# Reading the interface of a minibinder and a sigma-70 domain protein

The target is an RNA polymerase sigma-70 region 2 domain-containing protein from Cytophagales.

Target sequence: MTDIEMIRMIKDKDQRGLTLLYESFRPEFVNWITKFTGCNGEDASEYYQAAVLIMYDNIHNGRLEDLRSSLKTYLFSIGKNLIWDRNRQQGRTEKIKAEYYLQMHMGNTNNERDQLIEENNLNLISRCFDQLGDPCHTLLDLFYYQKKSMEEITVELNYKNTDSAKNQKYKCIERLRKLVDTEKARLEIE

Its site is mostly helical, with two hydrophobic patches bordered by charged residues. The binder is a 63-residue helical miniprotein.

Starting binder: DDDDDDDLDRRFRRFLYSDEGRGRMMRLEILVDVFYGDSPDASRRLAALFFRFFDRVRRRLRR

In silico complex, binder last:
């Protein structure tokens, strides 16, 4: 897979681009940053998550105009900037905890509380999805799990046209959101 | 430098393409659409959730 092909998948919001991006550079990056900084494997993974997310965001939002070098070289430069920012903070600001600093630059956190919140939300989605009933349950399963196009769903579920199927999908997502909101409020009373 | 790293990568990919792995990624997509809809950062949030999920899977497979 070329750099150009990977960039195209990311700009086109192709989910396969996320998996490919995550896998393509991880072994080399983690090995390099561990040797360069002496960090443990967990810290190396957090550096990689931060760097690859920054690269993804820059590609997706068009902030990567002309790539003078490979995506690998670009990714490693992001990693060097993350290390430089951490070392500068530690040398100038005495009380910034490393975890908090990485959290600020990663855009997301791996702490135990945020993981529990994420798992609770996923369980909530799963329960509400099971309550959704047809035709919404079938439509969303075809779309999200089976990855059917809206054209294929239109034919399979016998909609008038693709615009009708798209409208129904929108309504099904809104219904799921309402179920999620209702169930979330009930659990918080407990 | 050894076969353990190659084995972990193979097991990681096998899990991601299993029913369980695909189901989790499907639920993450739905979660973003439900909680963040059309917000301008929805794509970045999905990427962050996927990358965090991938790391958790790798940690679990390592034991």
């Amino acid at each position: 897979m070329t750099d150009i092909e990977m960039i195209r998948m990311i700009k086109d919001k192709d989910q396969r681009g996320l998996t490919l991006l995550y896998e393509s550079f991880r072994p080399e990056f983690v090995n390099w940053i561990t040797k360069f900084t002496g960090c443990n494997g967990e810290d190396a993974s957090e550096y990689y998550q931060a760097a690859v997310l920054i690269m993804y965001d820059n590609i997706h939002n068009g902030r990567l105009e002309d790539l003078r070098s490979s995506l690998k070289t670009y990714l490693f430069s992001i990693g060097k900037n993350l290390i430089w920012d951490r070392n500068r903070q530690q040398g100038r600001t005495e009380k910034i905890k490393a975890e908090y600093y990485l959290q600020m630059h990663m855009g997301n956190t791996n702490n135990e509380r945020d993981q529990l919140i994420e798992e609770n939300n996923l369980n909530l989605i799963s329960r509400c999805f099971d309550q959704l009933g047809d035709p919404c349950h079938t439509l969303l399963d075809l779309f999200y799990y089976q990855k059917k196009s809206m054209e294929e769903i239109t034919v399979e579920l016998n909609y008038k046209n693709t615009d009708s199927a798209k409208n129904q999908k929108y309504k099904c997502i809104e219904r799921l959101r309402k179920l999620v909101d209702t169930e979330k409020a009930r659990l918080e009373i407990e | 430098d050894d076969d353990d790293d190659d084995d972990l990568d193979r097991r990681f990919r096998r899990f991601l393409y299993s029913d369980e792995g695909r189901g989790r990624m499907m639920r993450l997509e739905i979660l973003v659409d439900v909680f963040y809809g059309d917000s301008p950062d929805a794509s970045r949030r999905l990427a962050a959730l996927f990358f965090r999920f991938f790391d958790r899977v790798r940690r679990r497979l390592r034991r």

Binder helix 2 lies against target Leu122, Ile125, Phe129 and Tyr144, while helix 3 covers target Leu18, Tyr22, Leu53 and Tyr56. All structures and outcomes here are computational: a prediction, not an assay, settles each comparison.

Each design is built from and compared with the baseline, the best binder so far. Swapped residues always belong to the binder, and the partners they touch belong to the target.

## Design 1

Leu31 rests on Asn121 and Leu122, Arg52 pairs with Glu118, and Phe54 covers Thr19 and Tyr22. Is the binder predicted to be worse than the baseline after Leu31Lys+Arg52Gln+Phe54Met?

Yes, it is predicted to bind worse. Lys31 pairs with Glu118, Gln52 hydrogen-bonds to the Met106 backbone, and Met54 keeps the old partners. Placing a charge beside the hydrophobic patch may be costly, though no swap is tested alone.

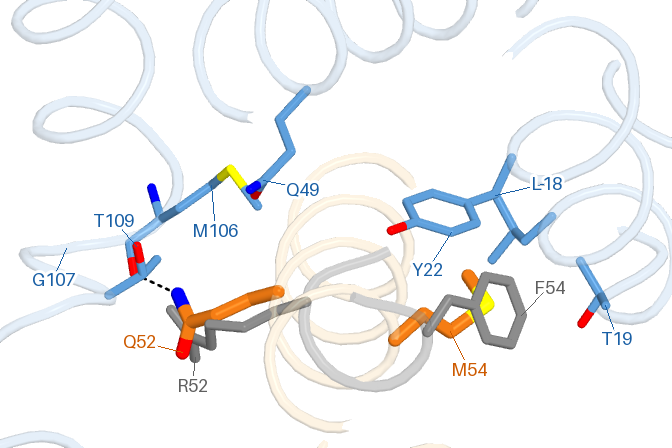
Arg52Gln+Phe54Met near target Thr19, Tyr22 and Met106, with old side chains gray, new ones orange and target residues blue. Each close-up shows one of several predicted models, with close polar atoms joined by dashes; the text counts only contacts that most of the models share.

## Design 2

Arg22 has no steady partner, Leu49 grazes Glu118, and Arg58 lies against Tyr22 and Arg26. Would Arg22His+Leu49Ile+Arg58Leu make predicted binding worse or better?

Neither better nor worse. His22 and Ile49 stay peripheral, and Leu58 touches Arg26 without the like charge. Any relief may be offset as binder Asp55 loses its hydrogen bond to target Tyr22.

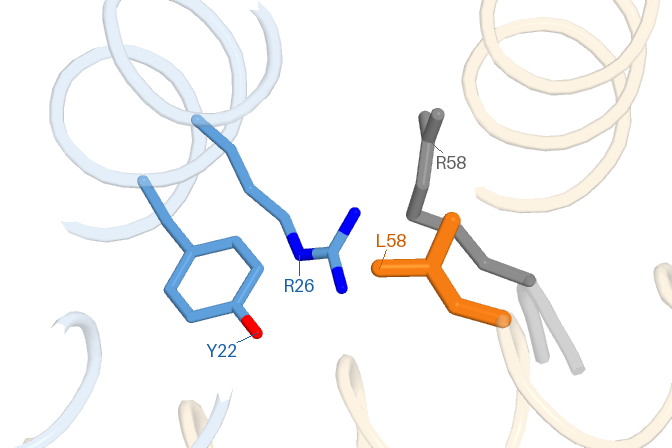
Arg58Leu beside target Tyr22 and Arg26.

## Design 3

Phe12 meets Tyr22 and Glu23, Leu28 meets Leu122, and Phe51 nestles among Leu18, Tyr22, Val52 and Leu53. How would binding shift with Phe12Gly+Leu28Gly+Phe51Arg?

It is predicted to weaken greatly. The binder cannot be placed reliably, so its new contacts are unknown. The glycines plausibly remove packing and loosen the helices, while arginine brings charge to a hydrophobic pocket.

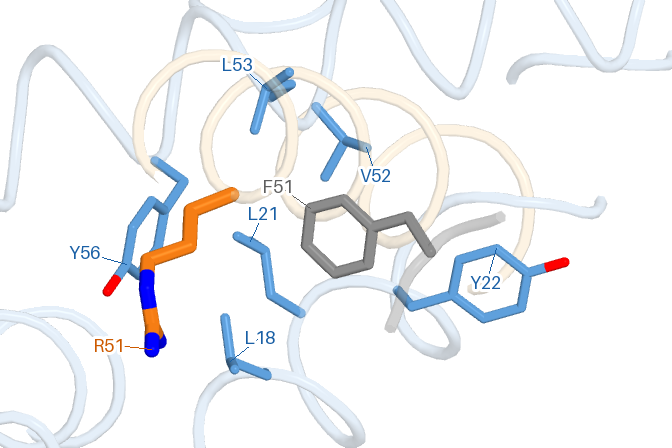
Phe51Arg laid onto the baseline's pose, among target Leu18, Tyr22, Val52 and Leu53.

## Design 4

Gly23 has no lasting contact, Ala47 touches Tyr56, and Ala48 touches Leu53. True or false: would Gly23Ala+Ala47Gln+Ala48Phe outperform the baseline?

False, it is predicted to underperform. Ala23 brushes Tyr145, Gln47 adds Leu18 and Leu53, and Phe48 leaves Leu53 for the region around Met106. The larger side chains may keep helix 3 from seating closely.

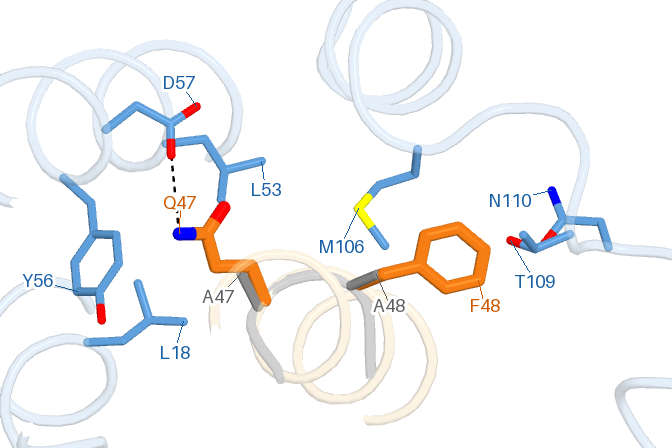
Ala47Gln+Ala48Phe near target Leu53, Tyr56 and Met106, with the old binder laid onto the new pose.

## Design 5

Ala47, on helix 3, sets its methyl group against Tyr56. What is the expected binding outcome of Ala47Ser?

Binding is likely impaired relative to the baseline. Ser47 still touches Tyr56, but binder Arg44 loses its packing against target Leu53 and Asp57. Serine is more polar and less helix-favoring than alanine, and either property could explain the loss.

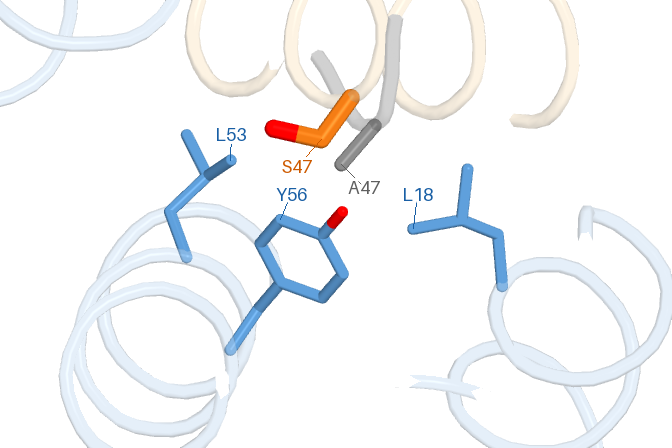
Ala47Ser near target Leu18, Leu53 and Tyr56.

## Design 6

Asp55, on helix 3, hydrogen-bonds to Tyr22 and Gln49 and forms a salt bridge with Arg26. Does Asp55Ile retain, exceed or fall short of the baseline's predicted binding?

It retains it. Ile55 leans on Gln49, and binder Arg59 gains a salt bridge to target Glu46. The old polar bonds may do little more than repay the cost of taking aspartate out of water.

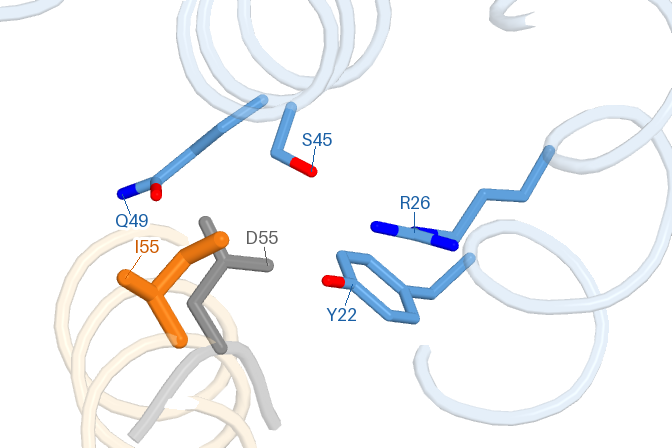
Asp55Ile near target Tyr22, Arg26 and Gln49.

## Design 7

Met25 skims Gln15, while Arg52 and Arg56 both form salt bridges with Glu118. Is the binder predicted to be worse after Met25Gln+Arg52His+Arg56His?

No, its modelled binding is about the same. Gln25 hydrogen-bonds to Thr19, His52 hydrogen-bonds to Asp114, and His56 rests on Ile117. These contacts may replace the salt bridges, or the bridges may contribute little.

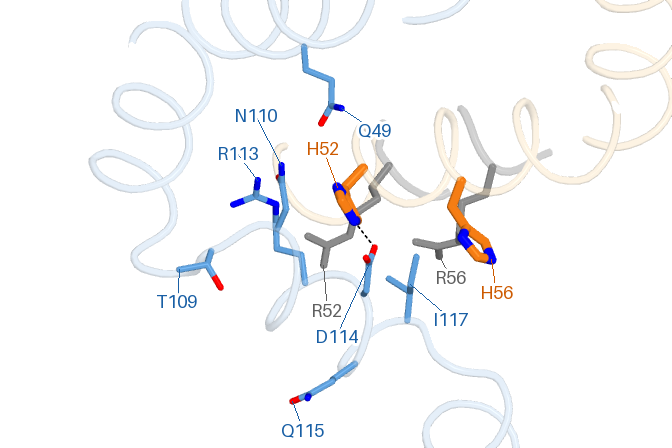
Arg52His+Arg56His near target Asn110, Asp114 and Ile117.

## Design 8

Arg27, on helix 2, only just reaches Leu122 and Ser126. Hypothetically, would Arg27Gln make binding worse or better?

Neither, according to the prediction. Gln27 makes similarly faint contact with Leu122 and Tyr145, suggesting that this edge position has no need of a positive charge.

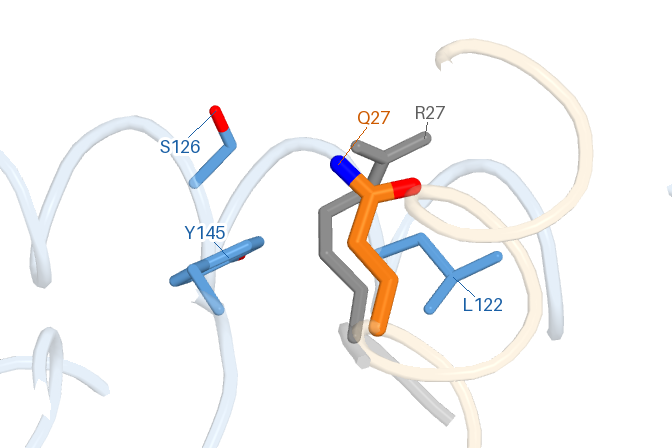
Arg27Gln near target Leu122, Ser126 and Tyr145.

## Design 9

Phe35 contacts Asn121 and Val180, Phe51 fills the pocket by Leu18 and Val52, and Arg59 grazes Glu42 and Asn110. How would binding shift with Phe35Tyr+Phe51Trp+Arg59Lys?

It is expected to weaken. The binder shifts position, Tyr35 hydrogen-bonds to Lys184, and Lys59 has no steady partner. Trp51 trades Leu18, Tyr22 and Val52 for neighbors including Ala98 and Leu102, hinting that its double ring is too large for the pocket.

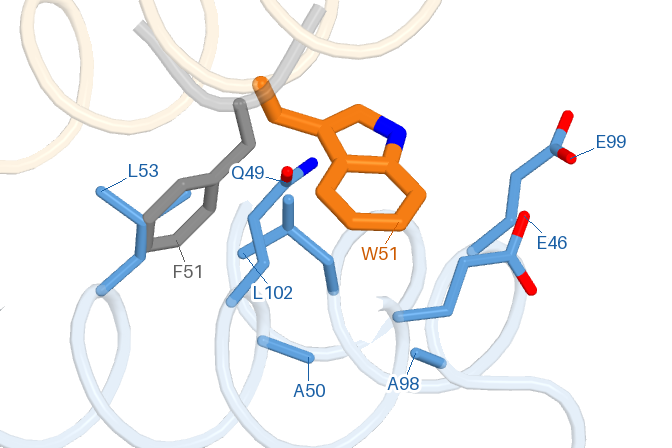
Phe51Trp near target Gln49, Leu53 and Leu102, with the old binder laid onto the new pose.

## Design 10

Asp33 hydrogen-bonds to Tyr144, Ser43 hydrogen-bonds to His60, and Phe51 contacts Leu18, Tyr22, Val52 and Leu53. True or false: would Asp33Ala+Ser43Arg+Phe51Leu outperform the baseline?

True, it is predicted to bind better, and all three swaps enter the baseline. Ala33 meets Ile173 and keeps the backbone hydrogen bond to Arg177. Arg43 holds His60 and lies along Lys13 despite their like charges. Leu51 keeps the pocket contacts and adds Gln49. Leucine may fit more easily than a rigid ring, but this design cannot apportion the credit.

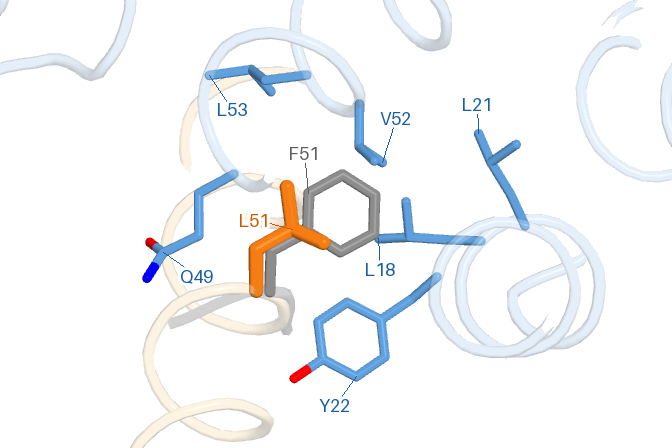
Phe51Leu among target Leu18, Tyr22, Gln49, Val52 and Leu53.

## Design 11

Glu29 touches Tyr144 and pairs with Lys147, Ile30 sits among Ile125, Phe129 and Tyr144, and Phe50 covers Gln15 and Leu18. What is the expected outcome of Glu29Ala+Ile30Leu+Phe50Arg?

Predicted binding is severely impaired, and the pose moves. Leu30 keeps the same neighbors, but Ala29 cannot form the salt bridge and Arg50 finds no stable contact. Losing a charge pair on helix 2 and aromatic packing on helix 3 may loosen both sides at once.

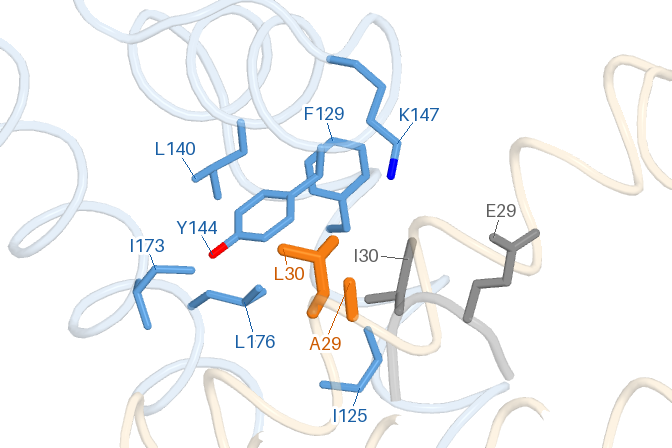
Glu29Ala+Ile30Leu near target Ile125, Phe129, Tyr144 and Lys147.

## Design 12

Met26, on helix 2, lies against Phe129, Tyr144 and Tyr145. Does Met26Ala retain, exceed or fall short of the baseline's predicted binding?

It exceeds it by a wide margin, and Ala26 joins the baseline. Alanine still touches both tyrosines, while binder Ile30 gains target Tyr145 and binder Arg24 gains a salt bridge to target Glu118. A small, helix-favoring side chain probably lets helix 2 settle better against these rings.

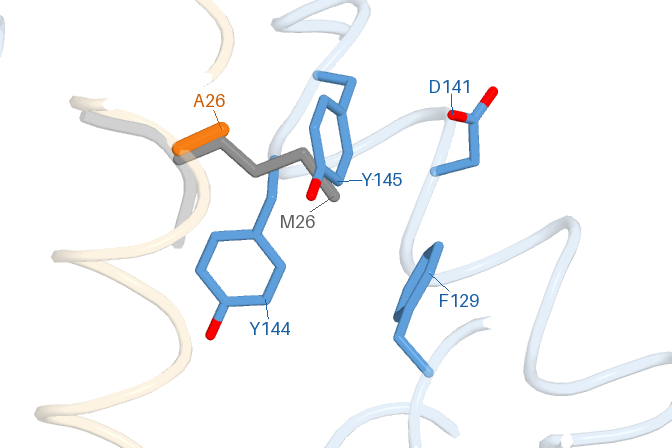
Met26Ala beside target Phe129, Tyr144 and Tyr145.

## Design 13

Glu29, on helix 2, rests on Tyr144 and forms a salt bridge with Lys147. Is the binder predicted to be worse after Glu29His?

Yes, its computed binding is worse. His29 keeps Tyr144 but loses Lys147, and binder Arg24 loses its bridge to target Glu118. A negative charge appears useful here, which also fits design 11.

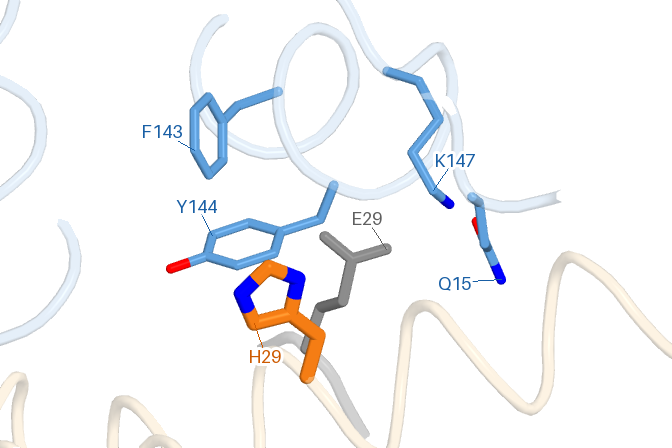
Glu29His near target Tyr144 and Lys147.

## Design 14

Ile30 contacts Ile125, Phe129, Tyr144 and Tyr145, Ala33 touches Ile173, and Leu49 skims Glu118. Would Ile30Leu+Ala33Thr+Leu49Val make predicted binding worse or better?

Worse. Leu30 and Thr33 keep the same partners and Val49 stays marginal, though binder Ala26 loses target Tyr144. The contacts explain little; altered shape at position 30, or the poorer helix formers threonine and valine, could be responsible.

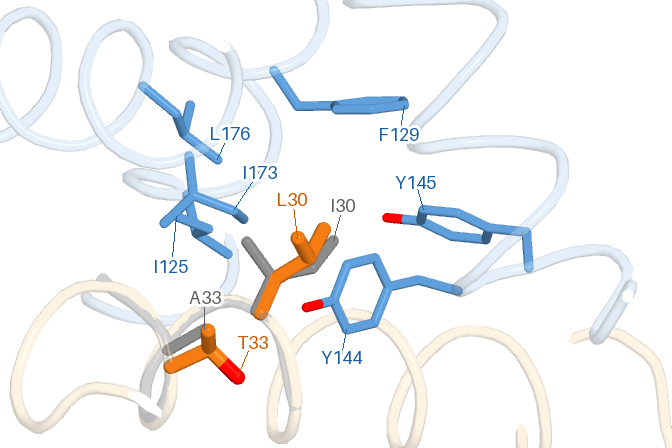
Ile30Leu+Ala33Thr near target Phe129, Tyr144 and Ile173.

## Design 15

Ile30 occupies the patch around Phe129, Ala33 meets Ile173, and Arg44 pairs with Asp57 while touching Leu53 and His105. How would binding shift with Ile30Met+Ala33Tyr+Arg44Leu?

It is predicted to weaken. Met30 adds Leu176, Tyr33 stays on Ile173, and Leu44 keeps its neighbors without the salt bridge. The missing charge pair or crowding along helix 2 may outweigh the added packing.

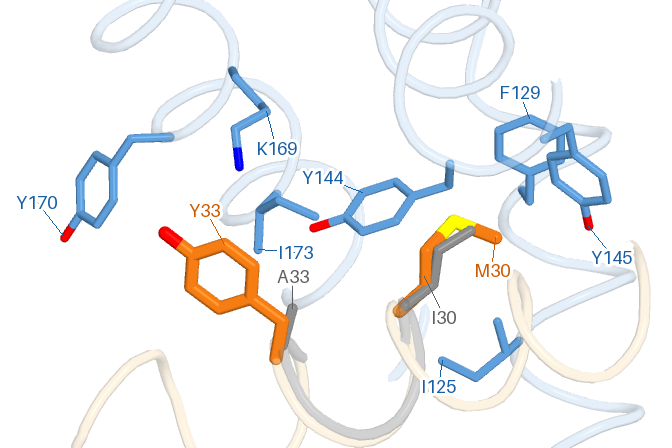
Ile30Met+Ala33Tyr near target Ile125, Phe129 and Ile173.

## Design 16

Arg56, on helix 3, forms a salt bridge with Glu118. True or false: would Arg56Leu outperform the baseline?

False, the two are predicted to tie. Leu56 makes no lasting contact, and binder Arg24 also loses its bridge to target Glu118. As design 7 suggests, this charge pairing seems dispensable, perhaps because water competes for it.

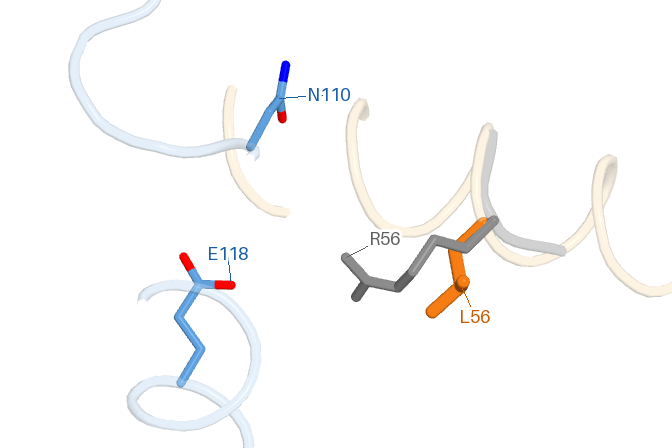
Arg56Leu near target Asn110 and Glu118.

## Design 17

Arg24 pairs with Glu118 and Glu119, Val34 tucks against Ile125, Leu176 and Arg177, and Arg52 pairs with Glu118. What is the expected outcome of Arg24Tyr+Val34Gln+Arg52Phe?

Modelled binding is greatly impaired. Tyr24 touches Leu122 and Phe52 touches Ile117, with no salt bridges. Gln34 keeps Arg177 but loses Ile125 and Leu176. A polar amide probably suits this hydrophobic spot poorly, though the lost charges may also matter.

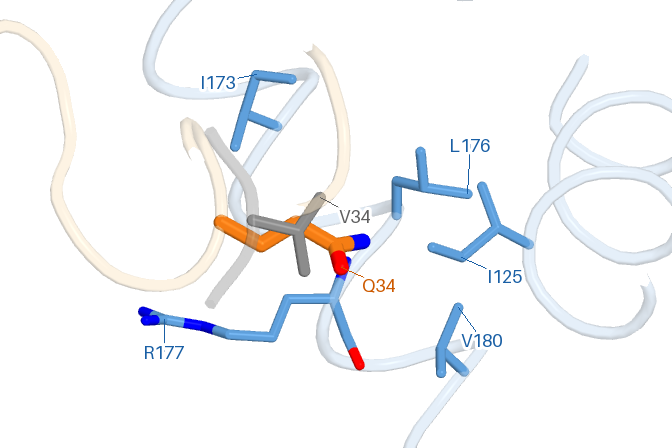
Val34Gln near target Ile125, Leu176 and Arg177.

## Design 18

Ala33 touches Ile173 and makes a backbone hydrogen bond to Arg177. Does Ala33Asp retain, exceed or fall short of the baseline's predicted binding?

It retains it, and the baseline keeps alanine. Asp33 exchanges Ile173 for a hydrogen bond to Tyr144, while the backbone bond persists. This apparently even trade suggests that design 10 owes its gain to Ser43Arg, Phe51Leu or both, although Ala26 now changes the context.

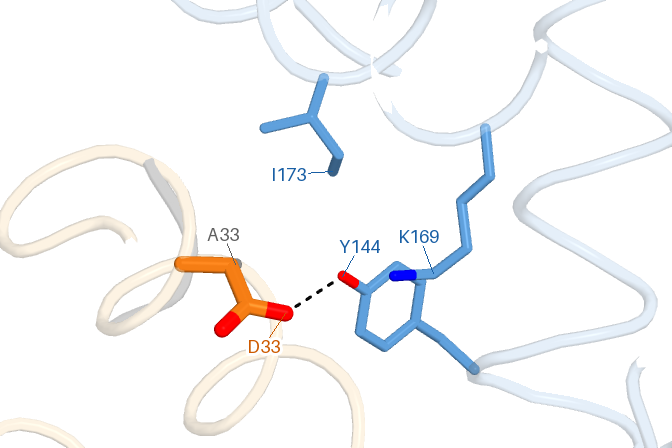
Ala33Asp near target Tyr144 and Ile173.

## What this target wants from a binder

The best binder is design 12, which carries Met26Ala+Asp33Ala+Ser43Arg+Phe51Leu and is predicted to bind far better than the start.

Final binder: DDDDDDDLDRRFRRFLYSDEGRGRMARLEILVAVFYGDSPDARRRLAALFLRFFDRVRRRLRR

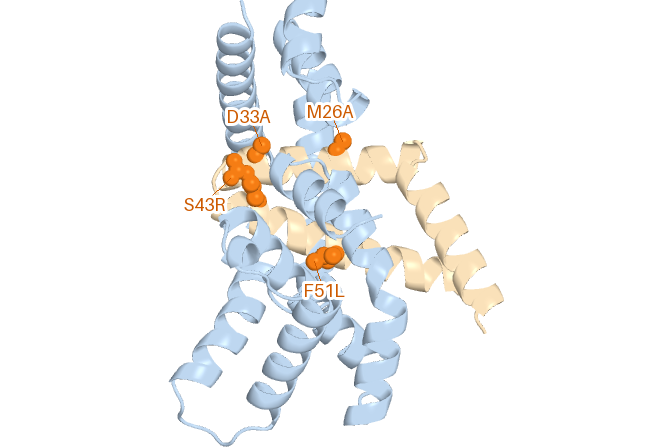
The final complex, with the target pale blue, the binder pale orange and side chains that differ from the start as orange spheres.

On binder helix 2, the predictions most clearly favor a small alanine at 26 against target Tyr144 and Tyr145, and glutamate at 29 facing target Lys147. They also favor keeping hydrophobic Ile30, Leu31 and Val34 around target Ile125, although that evidence comes from combined swaps.

On binder helix 3, they favor alanine at 47 against target Tyr56. Combined swaps support a small residue at 48, phenylalanine at 50, a medium-sized hydrophobic residue such as leucine at 51, and arginines at 43 and 44. Binder positions 27, 55 and 56 each tolerate a loss of charge, and 33 accepts alanine or aspartate.

The predictions argue against putting polar or charged groups into either hydrophobic patch, or adding bulk where the helices meet closely. They favor a snug fit on both patches over side chains that merely reach more of the target.